How does a protein grip a site made of exposed backbone and oily side chains? The target here, Activator of Hsp90 ATPase homolog 1-like protein, offers a strand whose backbone can form hydrogen bonds, with hydrophobic residues and loops alongside. The starting design, an 81-residue minibinder, lays its fifth strand against it. Every structure and binding effect described here is computed, not measured.

Target sequence: MPRFVPLSDRDGPAGSARMWINPEHIVSLVPKVHRDGTHHILQVEIKLVGTPAFDARLGQFNSGADADTRWEEFLRDLGREPPAEP

Starting design: DRFIGVRVVVVRRGDRVIIIIRARFGRYRITFILDARNNTVTVIIISRRDGREATIVFRAPDGSLRRDLRAAFRFVRRNLR

Computed backbone of the complex, before any changes:
């Protein structure tokens, strides 16, 4: 049973559908941080096997350091072992 | 691009309903699996060029299968052009 990891936007609308990906299908990840006024927006460009690259927003932050912390958290989520099957 | 050759299968097992929608979209074969118990839409994308398969799951926290399906269709239309 494959393990899925969420592409969570912490600042997205409540109730919005979350997209979950299988880390085994990842070909490449490119983090992107850009300024929007006083905020830093973290996105990731994702290429899965068999798909074109697409972007997913991971959050909005008050500083570049906070965006970096979110990026490290996202990478840890990708590397987590799945829970043992009951 | 547009969805071509759409086929729908409904599978019922007690109170569990699974709806499977298969279609072609451009160079891809797409399967949407709607699971009402889990409130998920799983999208299986097979590239007809090389047969490689990717899987993406959509799940709204409020349990709206309709919202999940809308997000899945939008993803395909935006990103598999």
């Amino acid at each position: 049973m494959p393990r899925f990891v969420p592409l969570s936007d912490r600042d997205g609308p409540a109730g919005s559908a979350r997209m979950w990906i299988n880390p085994e299908h990842i070909v490449s990840l490119v983090p992107k941080v850009h300024r929007d006024g006083t905020h830093h927006i973290l996105q990731v460009e994702i290429k899965l096997v068999g798909t074109p690259a697409f972007d997913a927003r991971l959050g909005q932050f008050n500083s570049g350091a906070d965006a970096d912390t979110r990026w490290e958290e996202f990478l840890r989520d990708l590397g987590r072992e799945p829970p043992a099957e009951p | 691009d547009r969805f071509i050759g759409v086929r729908v299968v409904v599978v019922r097992r007690g109170d569990r309903v699974i709806i499977i929608i298969r279609a072609r979209f451009g160079r891809y074969r797409i399967t949407f699996i709607l699971d009402a118990r889990n409130n998920t839409v799983t999208v299986i994308i097979i590239s007809r060029r090389d047969g490689r398969e990717a899987t993406i799951v959509f799940r709204a926290p409020d349990g709206s299968l309709r919202r999940d399906l809308r997000a899945a269709f939008r993803f395909v239309r935006r990103n598999l052009r």

## Phe75 to Lys

The binder's Phe75, on its helix, rests against target Met19 and Phe54. Does the Lys variant bind more tightly or more loosely than the starting design?

Prediction: More loosely, and no reliable pose emerges. A charged amine probably suits this oily patch poorly. The starting design remains the running best.

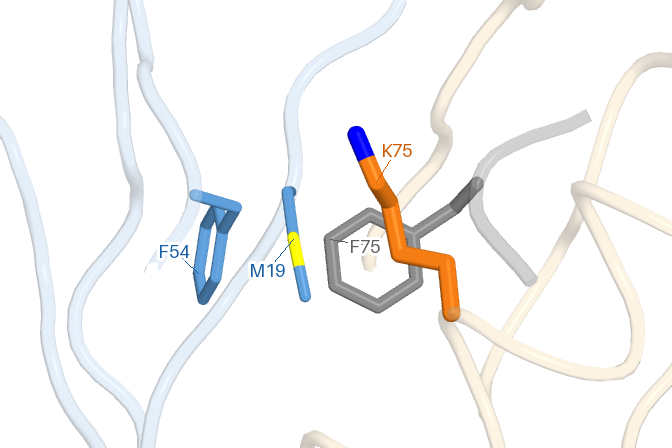
Phe75 to Lys beside target Met19 and Phe54, with the old side chain gray, the new one orange and target residues blue. Only one of the repeated predictions is pictured each time, with dashes for its possible hydrogen bonds; the text counts only contacts that most of the models share.

## Arg59 to Lys

Binder Arg59, in the fifth strand, pairs its backbone with that of target Arg18. Is the Lys variant a stronger binder?

Prediction: Yes, stronger, and it becomes the running best. Both the backbone hydrogen bond and the positive charge remain, so the contacts do not explain the gain.

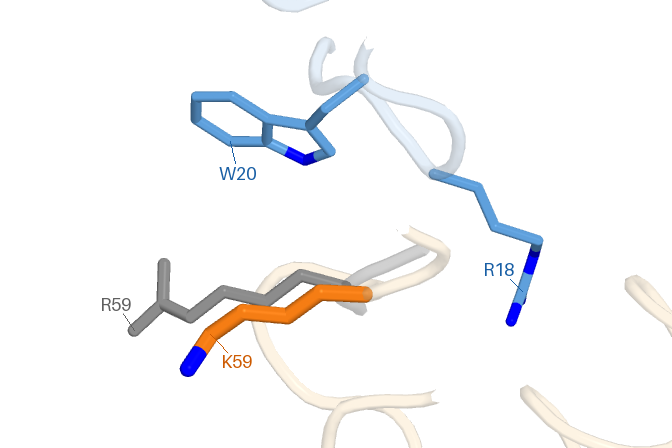
Arg59 to Lys, with target Arg18 and Trp20.

## Val57 to Met

In the same strand, binder Val57 touches target Phe4 and hydrogen-bonds backbone to backbone with Trp20. How does Met here change binding?

Prediction: It leaves binding about as is. The longer side chain keeps these contacts and also packs against Trp20, to no clear benefit. Val stays.

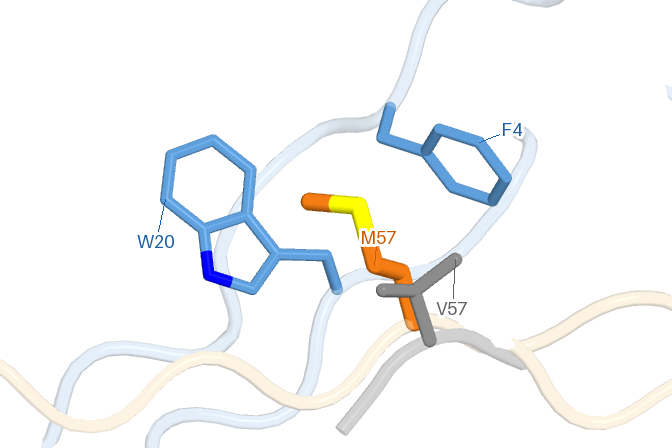
Val57 to Met, with target Phe4 and Trp20.

## Tyr28 to Met, Phe75 to Asp

Binder Tyr28, in the third strand, leans on target Pro52, while Phe75 covers Met19 and Phe54. Before Met28 and Asp75 go on the order sheet, do they hurt binding?

Prediction: Yes, binding suffers badly, and the complex cannot be placed with confidence. A carboxylate against hydrophobic residues is a likely cause, though Met28 may contribute. Neither is kept.

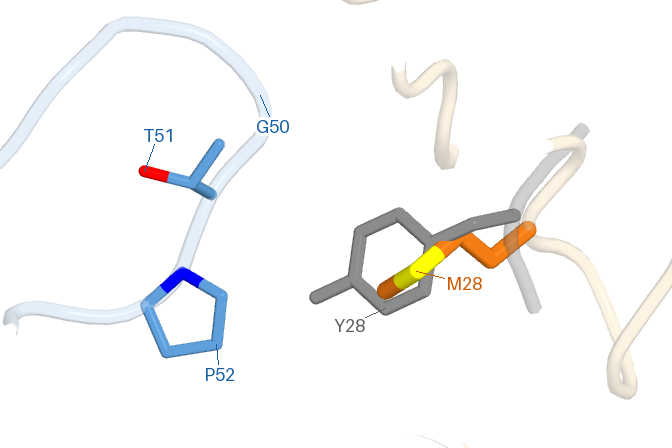
Tyr28 to Met, overlaid on the earlier pose, with target Gly50, Thr51 and Pro52.

## Ala60 to Ser, Arg67 to Tyr

Binder Ala60 ends the fifth strand, grazing target Ala17 and Arg18; Arg67, on the helix, brushes Arg18. With Ser60 and Tyr67, is binding tighter or looser?

Prediction: Looser, so both are dropped. Ser60 only skims Ser16, Ala17 and Arg18, and Tyr67 makes no lasting contact. Such faint contacts do not show which substitution is responsible.

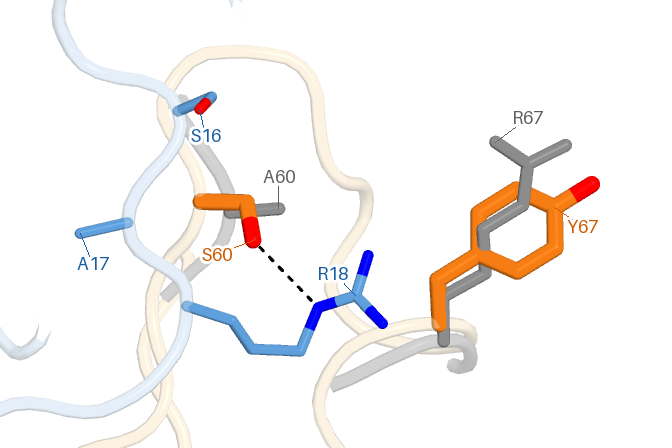
Ala60 to Ser and Arg67 to Tyr, with target Ser16, Ala17 and Arg18.

## Val57 to Pro, Ala60 to Leu

Binder Val57 touches target Phe4 and pairs with Trp20, while Ala60 lies lightly against Ala17 and Arg18. Is the variant with Pro57 and Leu60 a stronger binder?

Prediction: No, it is far weaker, with no dependable pose, and is set aside. Proline lacks a backbone NH and probably disrupts the strand pairing, though Leu60 could also crowd the interface.

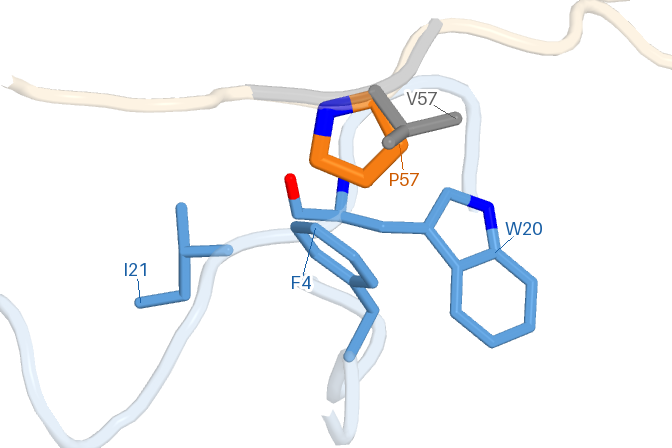
Val57 to Pro, overlaid on the earlier pose, with target Phe4, Trp20 and Ile21.

## Ile45 to Val, Lys59 to Phe

Binder Ile45, in the fourth strand, contacts target Thr51, and Lys59 pairs with the Arg18 backbone. What do Val45 and Phe59 do to binding?

Prediction: They erode it, and neither is kept. Both contacts survive, leaving the cause unclear; the shorter side chain at 45 or the lost charge at 59 might matter.

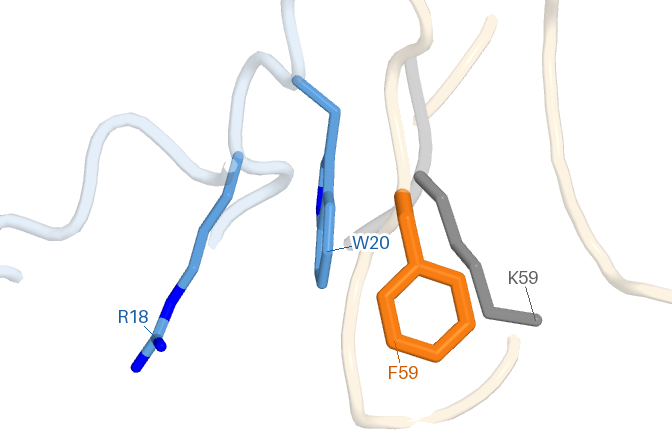
Lys59 to Phe, with target Arg18 and Trp20.

## Arg52 to Ala, Phe75 to Asp

Binder Arg52, early in the fifth strand, lies against target Val49, and Phe75 against Met19 and Phe54. Would ordering Ala52 with Asp75 cost any binding?

Prediction: Yes, a great deal, and no trustworthy pose is found. The running best stands. Asp75 is the likelier culprit, since every variant so far with a charge there fares poorly.

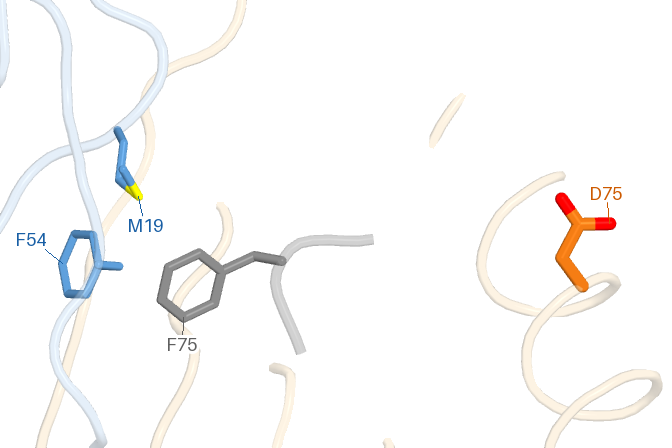
Phe75 to Asp, overlaid on the earlier pose, with target Met19 and Phe54.

## Ile56 to Leu, Val57 to Ile, Phe58 to Leu, Ala60 to Val

Along the binder's fifth strand, Ile56 meets target Met19 and Leu48, Val57 meets Phe4 and Trp20, Phe58 meets Met19, and Ala60 grazes Ala17 and Arg18. Do these hydrophobic swaps tighten or loosen binding?

Prediction: They loosen it greatly, leaving the pose uncertain, and all are discarded. Shape probably matters here as well as oiliness, but no single substitution can be blamed.

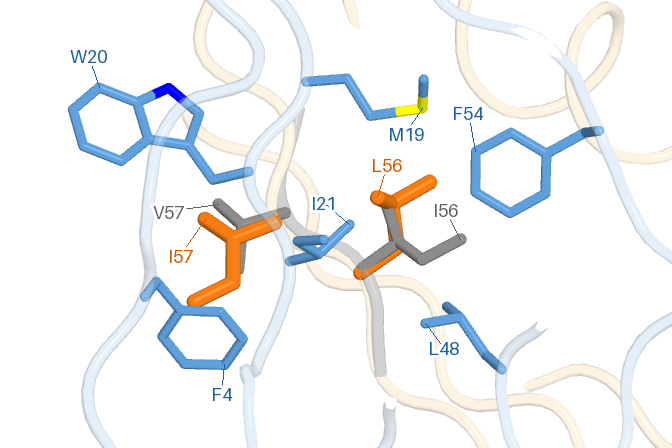
Val57 to Ile and Ile56 to Leu, overlaid on the earlier pose, with target residues including Phe4, Met19, Trp20 and Leu48.

## Val9 to Arg, Ala54 to Ile

Binder Val9, in the first strand, has no regular target contact; Ala54, in the fifth, touches target Leu48 and Val49. Do Arg9 and Ile54 make a stronger binder?

Prediction: Yes, stronger, and both enter the running best. Ile54 additionally reaches His25 and Thr51, plausibly filling space that Ala leaves empty. Arg9 makes no steady contact, though an indirect effect is possible. The gain comes despite binder Ile45 losing Thr51, Leu80 losing Pro52, and Thr55 losing its backbone hydrogen bond to His25.

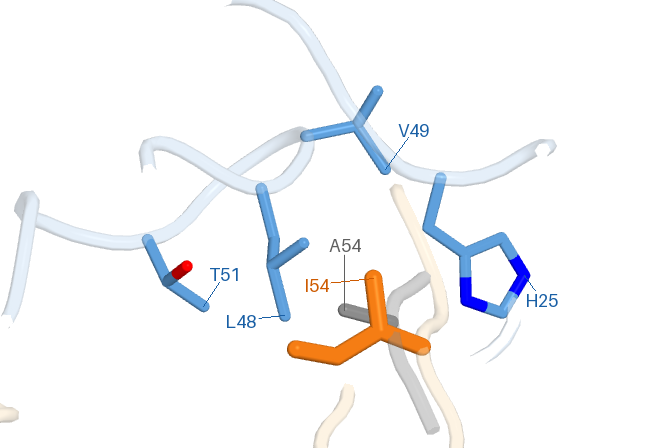
Ala54 to Ile, with target His25, Leu48, Val49 and Thr51.

## Ala60 to Trp

Binder Ala60 makes only glancing contact with target Ala17 and Arg18. How does Trp here affect binding?

Prediction: It weakens binding, so Ala stays. The ring does pack against Arg18, but its bulk may be awkward at the end of the paired strand.

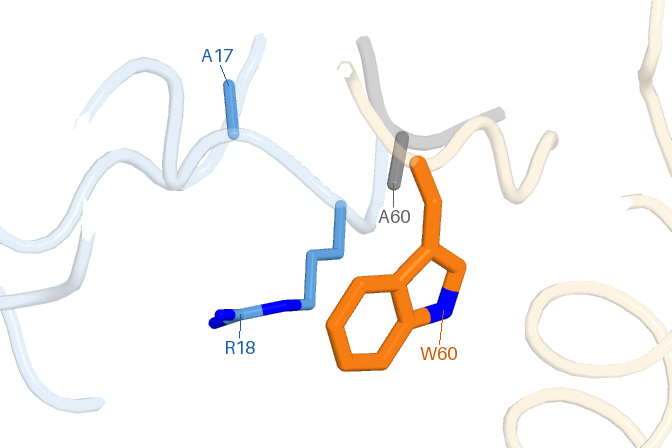
Ala60 to Trp, with target Ala17 and Arg18.

## Arg52 to Ala, Thr55 to Ser

In the binder's fifth strand, Arg52 now rests on target Gly50, and Thr55 on Phe4. Before Ala52 and Ser55 are ordered, do they hurt binding?

Prediction: No, they help, and both are carried forward. Ala52 sits against Val49, and Ser55 still touches Phe4. Smaller side chains may let the strand settle closer, though their separate effects are unknown. This result also supports suspecting Asp75 in the earlier Ala52 variant.

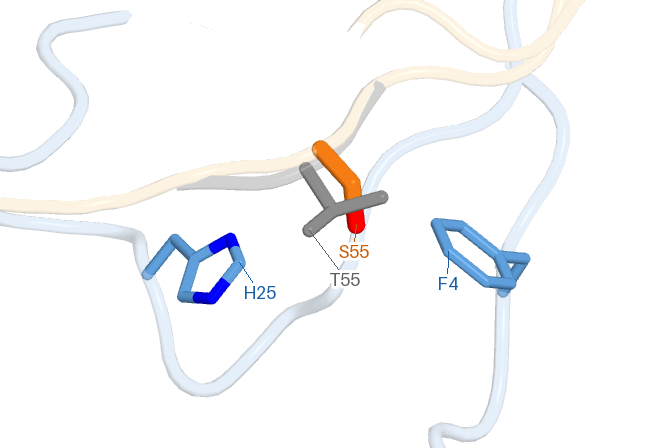
Thr55 to Ser, with target Phe4 and His25.

## Val57 to Met in the new setting

Binder Val57 still contacts target Phe4 and the Trp20 backbone. With positions 54 and 55 changed, does Met bind more tightly or more loosely?

Prediction: Neither; it binds about as well. Met again adds packing against Trp20 without a clear advantage, and the running best keeps Val.

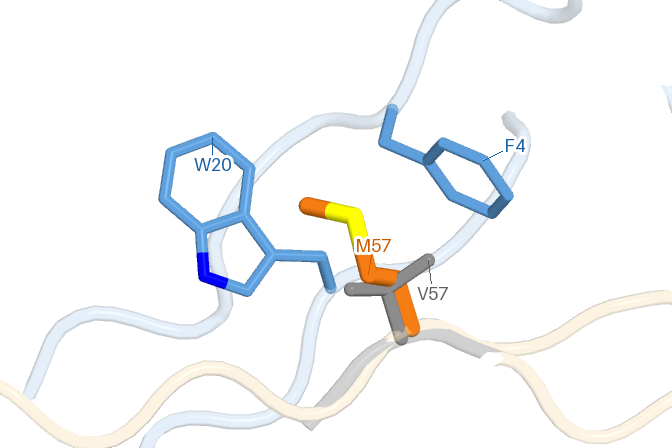
Val57 to Met, with target Phe4 and Trp20.

## Phe58 to Asp

Binder Phe58, midway along the paired stretch, presses on target Met19. Is the Asp variant a stronger binder?

Prediction: No, it is much weaker, with no convincing pose, so Phe stays. Asp probably strips hydrophobic cover from Met19 and puts a charge where water is scarce.

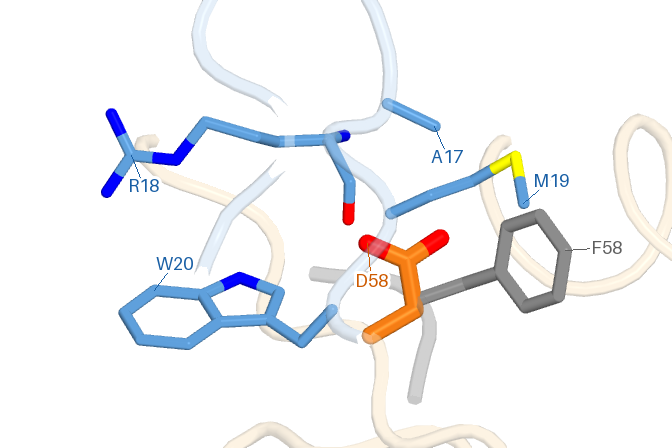
Phe58 to Asp, overlaid on the earlier pose, with target Ala17, Arg18, Met19 and Trp20.

## Ser47 to Asn, Val57 to Met, Phe58 to Trp, Pro61 to Asp

Binder Ser47, in the fourth strand, grazes target Gly50. Val57 meets Phe4 and Trp20, Phe58 meets Met19, and Pro61, in a loop, lies against Gly15 and Ser16. How does this set of substitutions change binding?

Prediction: It boosts binding, and the whole set joins the running best. Asn47 hydrogen-bonds to the Gly50 backbone, Met57 adds packing on Trp20, Trp58 keeps Met19 covered, and Asp61 forms a salt bridge with Arg18. Met57 alone is about neutral, which suggests that the others contribute, but their shares cannot be separated.

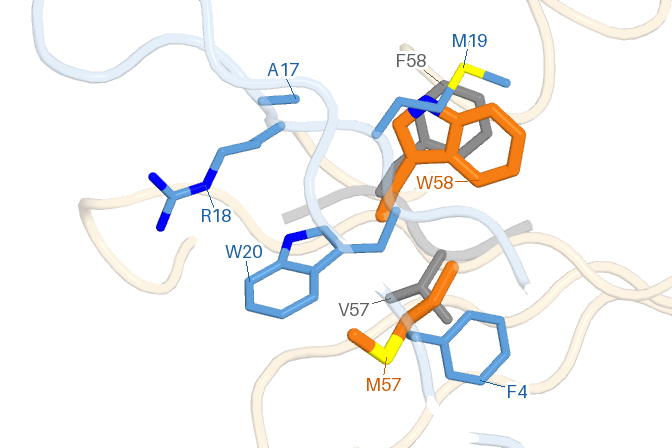
Val57 to Met and Phe58 to Trp, with target residues including Phe4, Met19 and Trp20.

## Met57 to Ala, Leu80 to Tyr

Binder Met57 spans target Phe4 and Trp20, and Leu80, in the tail, touches Thr51. Would putting Ala57 and Tyr80 on the order sheet harm binding?

Prediction: Yes, severely, and neither is kept. Tyr80 adds a hydrogen bond to Thr51 and packs on Pro52. Ala57 retains Phe4 and the backbone pairing but loses side-chain contact with Trp20. Val manages without that contact too, so Ala may simply be too small, or Tyr80 may be at fault.

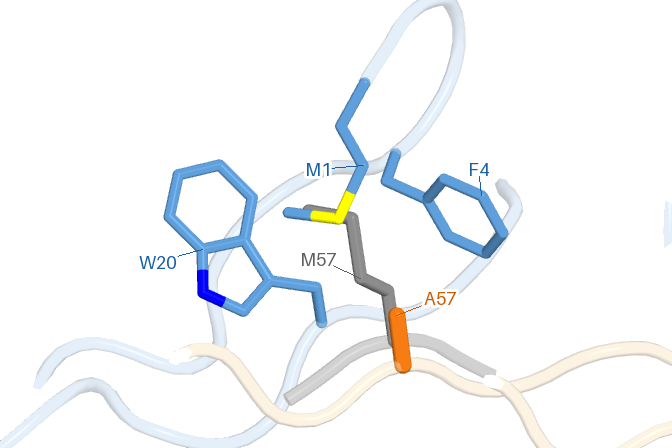
Met57 to Ala, with target Met1, Phe4 and Trp20.

## Tyr28 to His

Binder Tyr28 now just brushes the target loop of Gly50, Thr51 and Pro52. Does the His variant hold more tightly or more loosely?

Prediction: More loosely, so Tyr stays. His28 hydrogen-bonds to the Gly50 backbone, and binder Asn47 gains packing on Gly50. The contacts leave the loss unexplained, though the new bond may not repay the cost of shedding water.

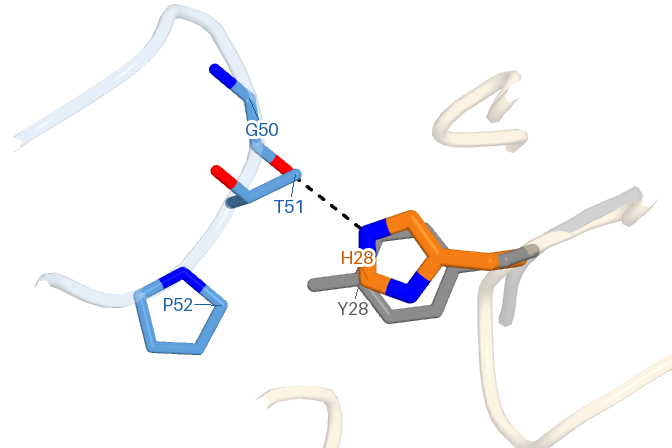
Tyr28 to His, with target Gly50, Thr51 and Pro52.

## Ile54 to Trp

Binder Ile54 nestles among target His25, Leu48, Val49 and Thr51. Does Trp make a stronger binder?

Prediction: No, a far weaker one, whose pose cannot be settled. A space that accepts Ala or Ile is probably too tight for an indole ring. Ile is retained.

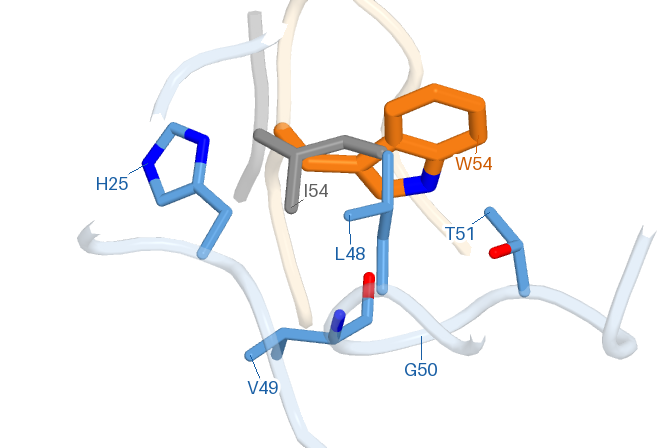
Ile54 to Trp, with target His25, Leu48, Val49, Gly50 and Thr51.

## Phe75 to Lys in the new setting

Binder Phe75 still lies over target Met19 and Phe54. With the surrounding interface altered, what does Lys do to binding?

Prediction: It erodes binding sharply, and again no reliable pose appears. The improvements elsewhere apparently cannot offset trading this ring for a charge, and Phe stays.

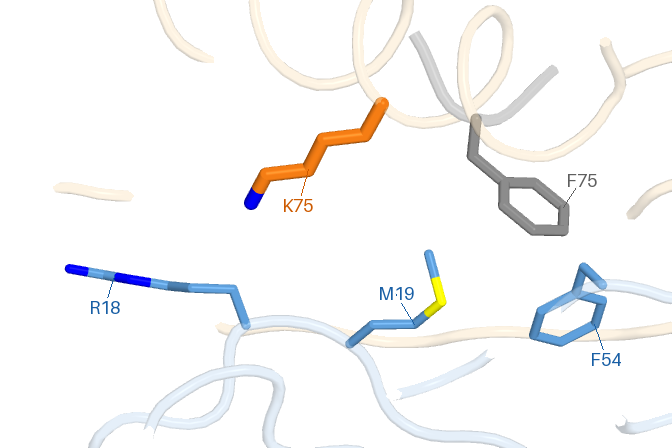
Phe75 to Lys, with target Arg18, Met19 and Phe54.

## What does this target want?

The best design overall is the variant that introduces Asn47, Met57, Trp58 and Asp61, on top of Arg9, Ala52, Ile54, Ser55 and Lys59. It is predicted to bind far better than the start, with a confidently modelled interface.

Final design: DRFIGVRVRVVRRGDRVIIIIRARFGRYRITFILDARNNTVTVIIINRRDGAEISIMWKADDGSLRRDLRAAFRFVRRNLR

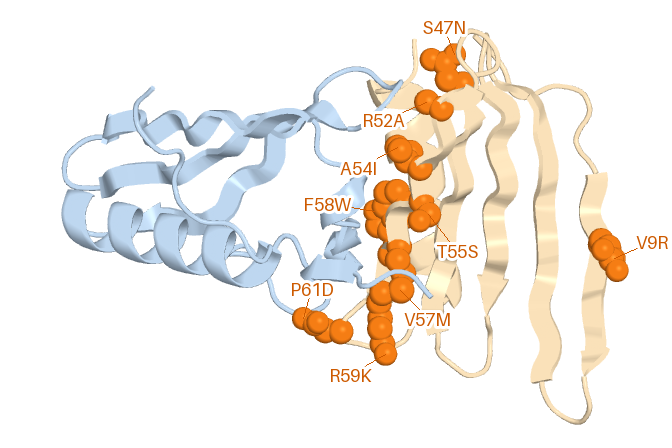
The final complex, with the target pale blue, the binder pale orange and side chains that differ from the start as orange spheres.

The predictions favor a binder strand that pairs through positions 57 and 59 with the backbone of target Trp20 and Arg18. Val or Met serves at 57, against Phe4, and Lys is preferred to Arg at 59. Binder Ile56 and aromatic rings at 58 and 75 cover target Met19, with Ile56 also reaching Leu48 and Phe75 reaching Phe54. Position 54 suits a medium-sized hydrophobic residue such as Ile.

Around this core, the favored design has small residues at 52, 55 and 60, Asn47 bonded to the target's Gly50 backbone, and Asp61 paired with Arg18. Apart from the original Ala60, these arrive in combinations, so their individual value is less certain.

The predictions argue against charge at 58 or 75, Trp at 54 or 60, His at 28, and probably Pro within the paired strand. An added contact alone is no assurance of better predicted binding.